# A nanobody against the aromatic face of a Micromonosporaceae secreted protein

A tryptophan marks one side of the binding site on this secreted protein from Micromonosporaceae. It belongs to a set of strands rich in tyrosine and phenylalanine, bordered by an acidic loop and an arginine-bearing N-terminal segment. The binder is a 119-residue nanobody. All structures and binding outcomes described here come from computation, not measurement.

Target sequence: MSGMRRLAYAAATTLLALGGTAIATTPAQAAPPGCWYGDGHYQQAGGFITGYRYWFCEDGNDIPLSVSVQRYLSPGVYETVASGSGEATYYCGGTAYNVYRTTGTSDFAILCS

Starting nanobody: QVQLAETGGGLVQPGGARTLSCAASESVKKMFILGWYRQAPGKPRELVAEISKIGYEKYGDSLKGRFTISRDNAANTVNLQMNNLAPEDTALYYCNAGRYYGGEWYDYWGQGTQVTVSS

Residues are numbered sequentially along each chain, not by an antibody scheme. Substitutions are always in the binder, and each variant is built on and compared with the running best, initially the starting nanobody.

## The aromatic strands and their margins

The first variant combines Y56T in CDR2 with G98E in CDR3. The tyrosine lies against target E87, while the glycine has no lasting contact. The variant outperforms the start in silico and becomes the running best. Binder T56 hydrogen-bonds to target E87, and binder E98 forms a salt bridge with target R6. Both give a charged target residue a complementary partner, so either could explain the gain.

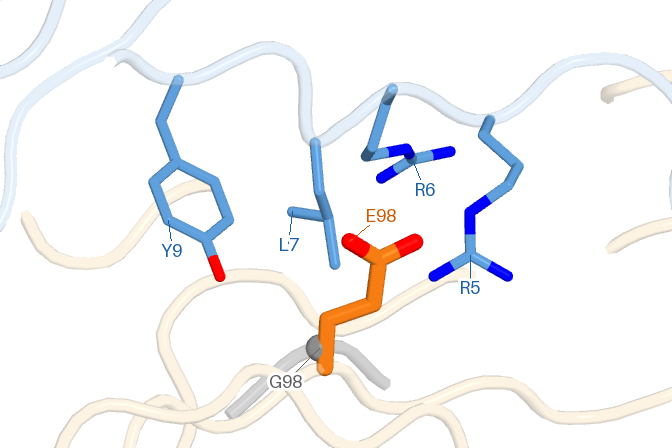
G98E near target R5, R6, L7 and Y9, with the old side chain in gray, the new one in orange and target residues in blue. Throughout, dashed lines are the polar contacts of just the one model drawn; the text follows the consensus of the predictions, so the two can differ.

F32L and Y100V replace aromatic rings. In CDR1, F32 nestles among target Y42, Y52, Y54 and F56; in CDR3, Y100 covers target W36, Y37, G38 and F56 and hydrogen-bonds to the Y37 backbone. The pair is predicted to be tolerated, but brings no gain and is not kept. In a shifted pose, the leucine retains target Y42 and Y52, and the valine meets target A10, Y52 and F56. Hydrophobic contact without the rings apparently suffices here.

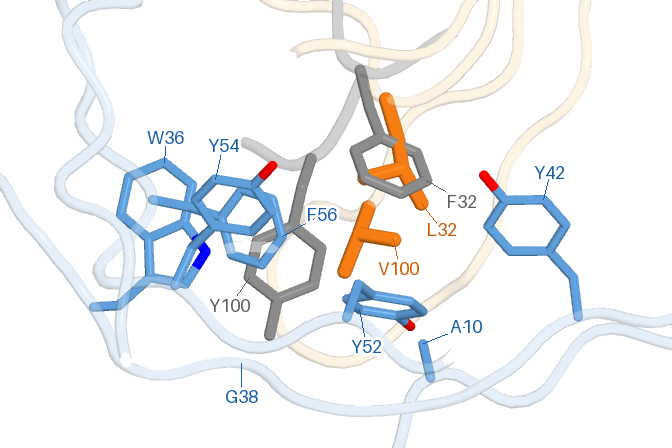
Y100V and F32L among target A10, W36, Y42, Y52, Y54 and F56.

T56M removes the hydroxyl bonded to target E87, and W105V removes a CDR3 indole resting on target Y9, Y52 and F56. This variant ranks lower. The binder moves, with the methionine reaching target Y42, F48, T89 and Y91 and the valine turning to target R6 and A8. These contacts probably fail to replace the tryptophan's aromatic packing, though the methionine may share the cost.

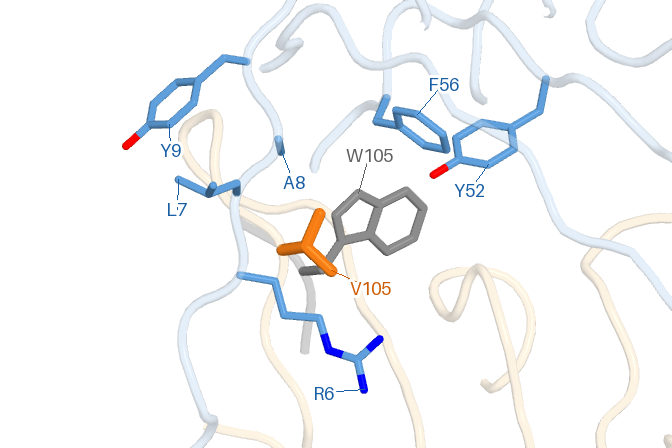
W105V beside target R6, A8, Y9, Y52 and F56.

F32N puts an amide in place of the ring in the target's aromatic cluster, while G102L enlarges a CDR3 residue that only grazes target W36. Predicted affinity is far lower. The pose changes, and although the leucine settles on target W36, the asparagine keeps only F56 of the cluster and hydrogen-bonds to target D62. A small polar group is likely a poor cover for these rings.

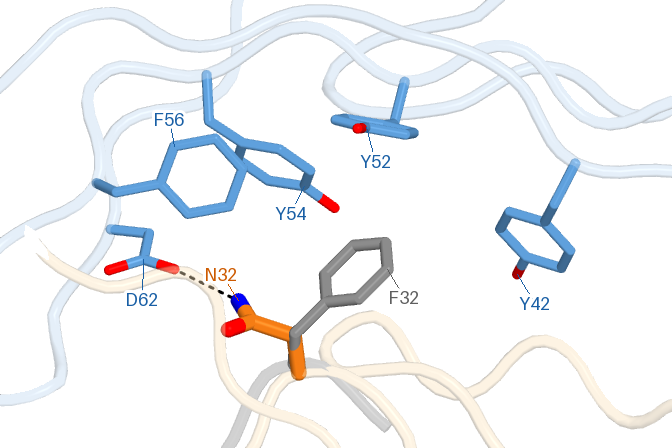
F32N with target Y42, Y52, Y54, F56 and D62.

F32W enlarges that same ring, and S52Y replaces a CDR2 serine hydrogen-bonded to target E87. The variant ranks level with the running best, which stands. The tryptophan lies on target Y52, Y54 and F56, while the new tyrosine takes up target Y42 in a displaced pose. Added aromatic packing may offset the hydrogen bonds to target E87 lost from binder positions 52 and 56.

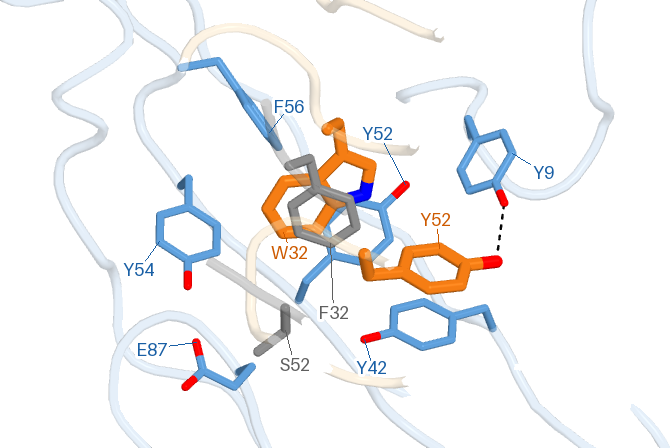
F32W and S52Y among target Y42, Y52, Y54, F56 and E87.

## The CDR2 edge and the charged rim

I54Q changes a CDR2 isoleucine lying against target E87, and Y101L a CDR3 tyrosine touching target W36 and E58. The combination is predicted to be advantageous and is carried forward. The leucine preserves the tyrosine's partners. The glutamine stays against target E87 and adds hydrogen bonds to target Y54 and the S85 backbone, which suggests that an amide suits this polar edge better than a hydrocarbon.

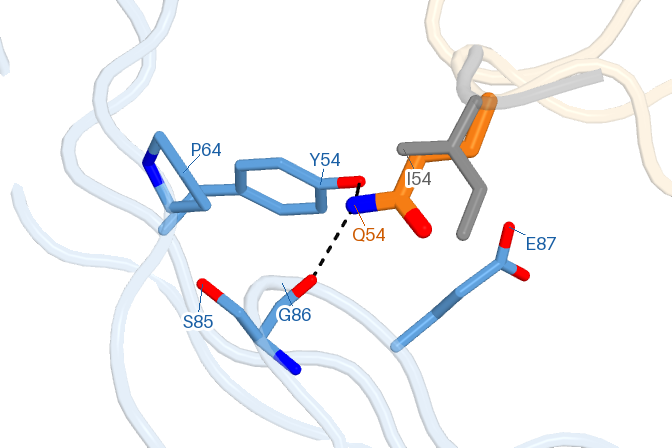
I54Q beside target Y54, S85, G86 and E87.

F32E introduces a charge where the ring now contacts target Y42, Y52 and F56. Its companion, D107N, neutralizes a CDR3 aspartate that began paired with target R5 but has no stable partner at this stage. The variant is expected to be a much weaker binder, and no reliable pose emerges. Burying a carboxylate among aromatic rings, near an acidic loop, is a plausible cause.

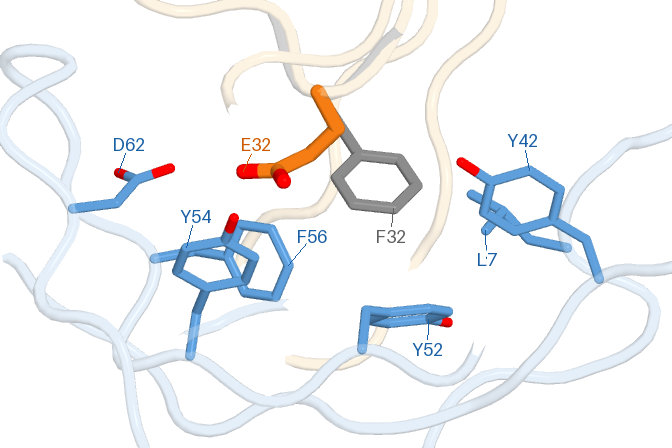
F32E, laid onto the earlier design's pose, with target Y42, Y52, Y54, F56 and D62.

Within CDR2, E50Y replaces a glutamate salt-bridged to target R6, and T56K the threonine bonded to target E87. The variant underperforms in silico. With the binder repositioned, the tyrosine leans on target Y42, and the lysine only brushes target E87 and T89. Established polar interactions seem to have been traded away without the lysine forming a salt bridge in return.

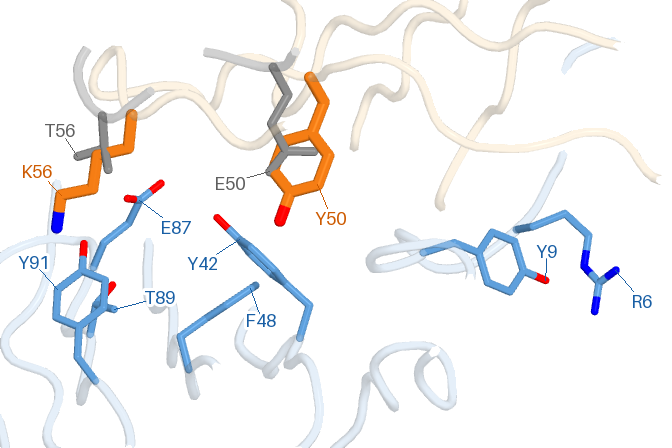
E50Y and T56K near target R6, Y42, F48, E87 and T89.

L101K and D107R add positive charge to CDR3, replacing the leucine on target W36 and E58 and the unpartnered aspartate. Predicted affinity is essentially unchanged, and neither is retained. The lysine still lies along target W36, presumably using its aliphatic stem. The arginine comes close to the like charge of target R6 with no evident net penalty.

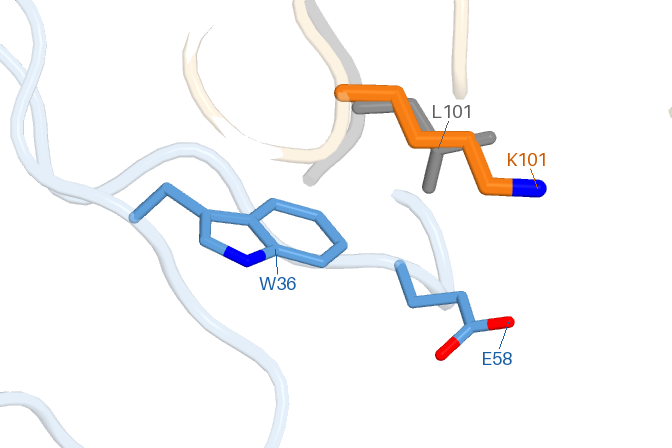
L101K next to target W36 and E58.

T56L exchanges the hydroxyl bonded to target E87 for a larger hydrophobic group, and G103A adds a methyl to a CDR3 glycine that skims target W36. The result ranks lower. The alanine contacts target W36, and the leucine spreads over target Y42, F48, T50, T89 and Y91. Yet the pose shifts, and binder F32 leaves target Y42. As with methionine and lysine, a larger replacement for the threonine may push the binder out of register.

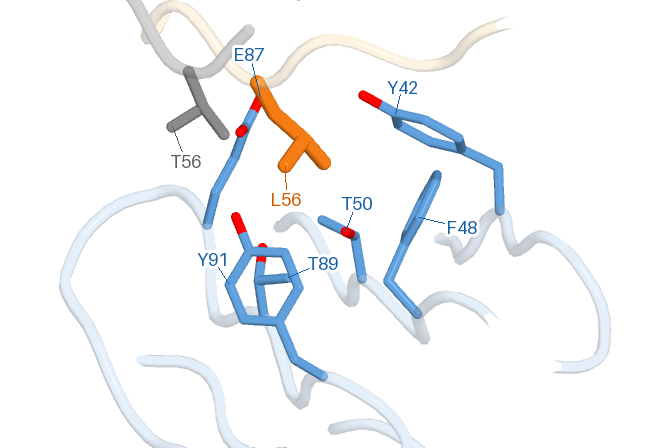
T56L among target Y42, F48, T50, E87, T89 and Y91.

## CDR3 and the neighborhood of target F56

K58M alters a CDR2 lysine that rests on target F48 and hydrogen-bonds to target T50. It is paired with W105V, at the tryptophan now touching target L7, Y52 and F56. Together they are predicted to be damaging. The methionine keeps only target F48, and the valine finds no consistent partner. Binder Y100 also loses target W36 and Y37, hinting that the tryptophan helps hold CDR3 in place.

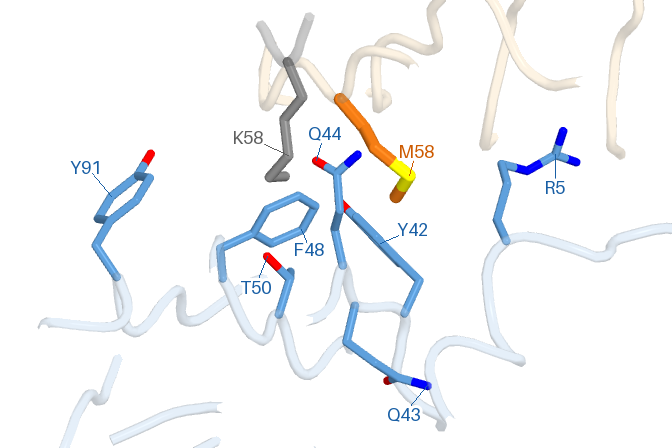
K58M near target Y42, Q44, F48 and T50.

W105L tries a leucine at that position, together with K30N in CDR1, where the lysine lies across target D59 and G60. This variant ranks far lower. The asparagine retains only target G60, and the leucine abandons the aromatic cluster, barely reaching target M4. Binder Y100 again slips off target W36 and Y37. An aliphatic side chain appears unable to stand in for the indole, although losing a lysine beside the acidic loop may also matter.

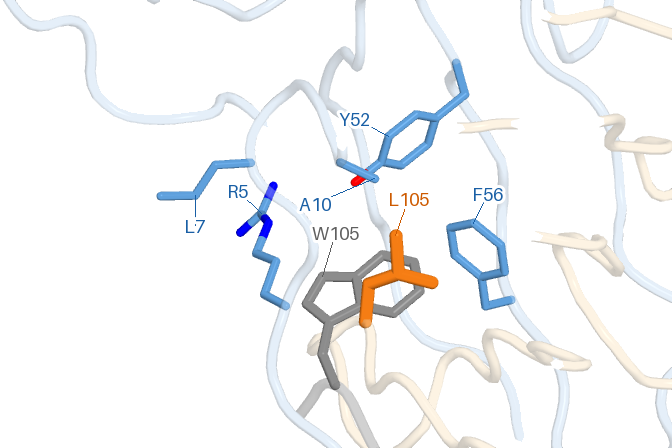
W105L with target R5, L7, A10, Y52 and F56.

## CDR1 and the loops around the aromatic cluster

F32I replaces the ring on target Y42, Y52 and F56, while T56N replaces the threonine bonded to target E87. The variant underperforms by a wide margin in silico. The asparagine preserves that hydrogen bond, and the isoleucine contacts target Y54 and F56 but not Y42 or Y52. Since leucine was accommodated earlier, shape may count as well as hydrophobicity, with isoleucine branching closer to the backbone. A cost from the asparagine cannot be excluded.

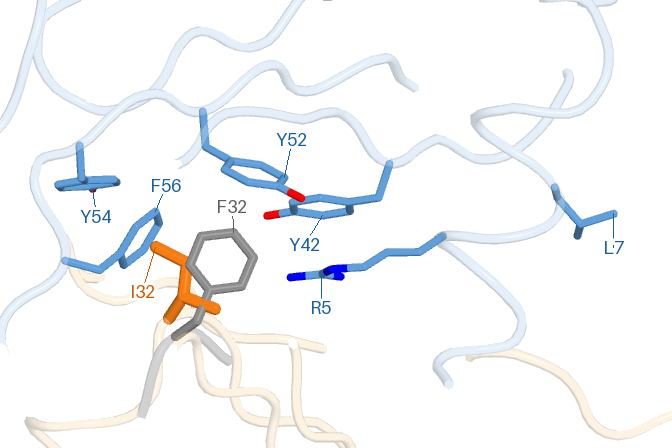
F32I among target Y42, Y52, Y54 and F56.

F32H puts a smaller, polar ring into the same cluster, and Y100K removes the tyrosine spanning target W36, Y37, G38 and F56. The expected result is a far weaker binder. Of the original partners, each new residue keeps only target F56. The histidine also hydrogen-bonds to target D62, as asparagine did, and this bond seems poor compensation for the lost packing.

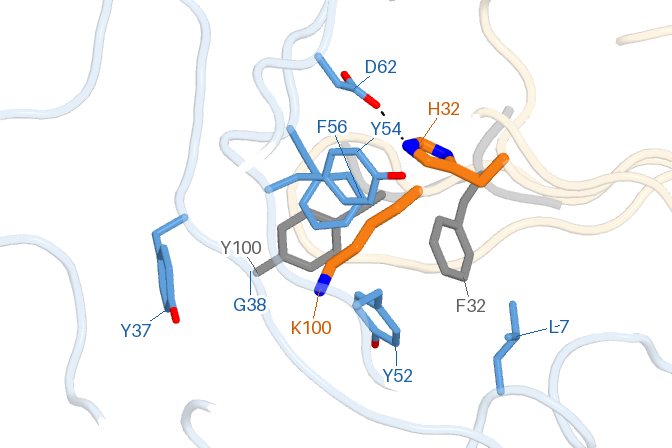
Y100K and F32H near target Y37, G38, Y52, Y54, F56 and D62.

F32S shrinks the cluster-facing side chain further, and G103D places an acid at the glycine just touching target W36. The pair is predicted to be severely damaging. The aspartate lies against target W36, whereas the serine makes only glancing contact with target F56 and D62. The aromatic surface is probably left poorly covered, though the added charge could contribute.

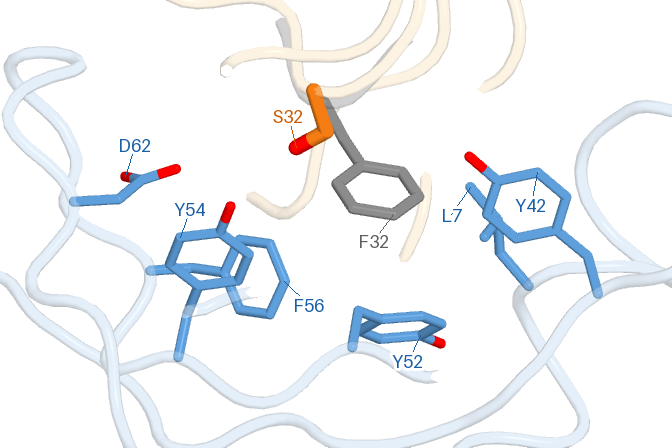
F32S with target Y42, Y52, Y54, F56 and D62.

Y100E replaces the tyrosine that runs from target W36 to F56, and D107P the aspartate without a steady partner. The variant performs about as well in silico as the running best and is set aside. The glutamate contacts target W36 and F56 and hydrogen-bonds to W36, while the proline remains unengaged. With valine also accommodated at position 100, the large loss seen with Y100K may owe more to the accompanying F32H.

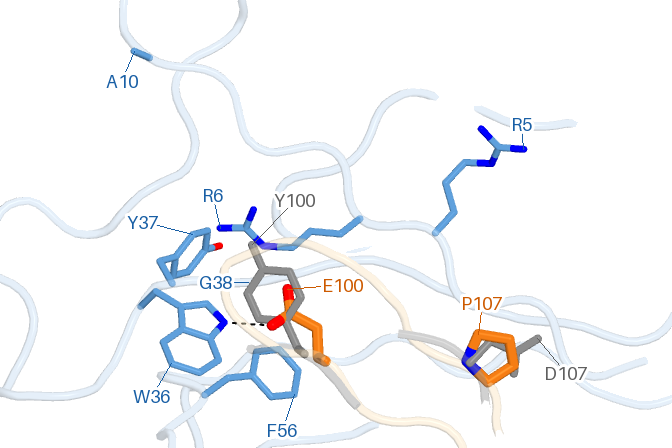
Y100E and D107P with target R5, R6, W36, Y37, G38 and F56.

K30N and F32G both fall in CDR1, shortening the residue over target D59 and G60 and deleting the side chain on target Y42, Y52 and F56. Predicted affinity is much lower, and the binder cannot be placed with confidence. Glycine offers the rings little to pack against and may also loosen the loop, but its effect cannot be separated from that of K30N.

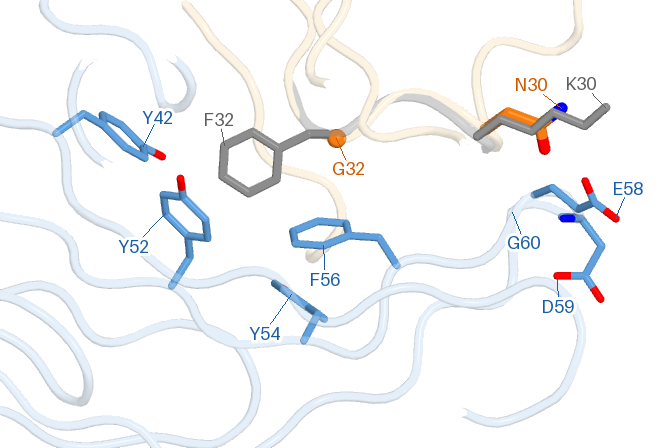
K30N and F32G near target Y42, Y52, F56, D59 and G60.

I33L rearranges a CDR1 side chain touching target R6 and Y42, and S52T adds a methyl to the serine bonded to target E87. The variant ranks higher and becomes the running best. The leucine keeps target Y42, and the threonine now contacts that ring while preserving the bond to E87. Nearby, binder E50 gains a hydrogen bond to target Y42, and binder F32 trades Y42 for target Y54 and E87. A closer fit around Y42 may outweigh the hydrogen bonds lost from binder T56 to target E87 and from binder K58 to target T50.

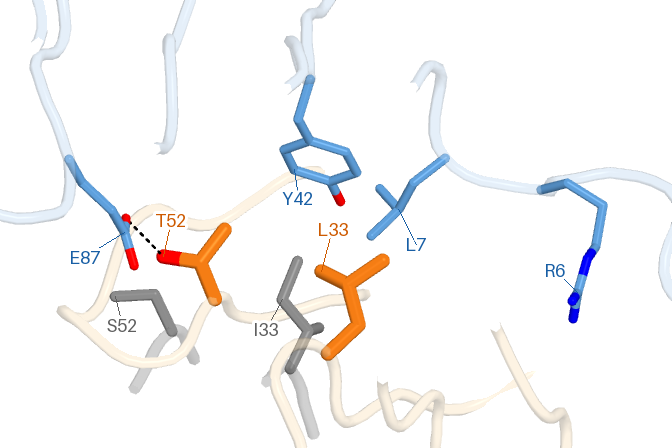
S52T and I33L beside target R6, Y42 and E87.

## What the target asks of a binder

This last variant is the best overall. It carries I33L, S52T, I54Q, Y56T, G98E and Y101L, has a confidently modelled interface, and ranks far higher than the start.

Final nanobody: QVQLAETGGGLVQPGGARTLSCAASESVKKMFLLGWYRQAPGKPRELVAEITKQGTEKYGDSLKGRFTISRDNAANTVNLQMNNLAPEDTALYYCNAERYLGGEWYDYWGQGTQVTVSS

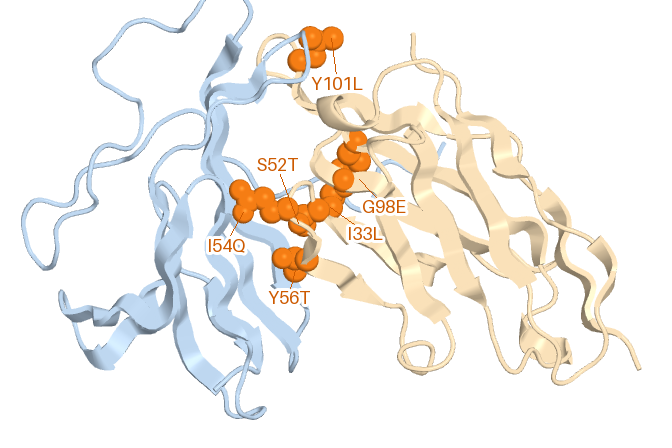
The whole final complex, with the target in pale blue, the binder in pale orange and side chains that differ from the start as orange spheres.

Because substitutions came in pairs, the preferences of single positions are inferences. The predictions favor large hydrophobic side chains over target Y52, Y54 and F56, supplied by binder F32 and W105. Leucine and tryptophan also appear acceptable at position 32, whereas every variant with a polar, charged, tiny or β-branched residue there ranks far lower. Every variant lacking W105 also ranks lower.

Around target Y42 and E87, the predictions favor leucine at binder position 33, compact threonines at 52 and 56, and a hydrogen-bonding glutamine at 54. At the rim, the best design sets binder E98 against the N-terminal arginines, finally pairing it with target R5, and keeps binder K30 and K53 along the acidic loop. Binder positions 100, 101 and 107 seem more permissive. The changes to avoid are stripping hydrophobic bulk from positions 32 and 105 and enlarging the threonine at 56, even when the larger residue makes more contacts.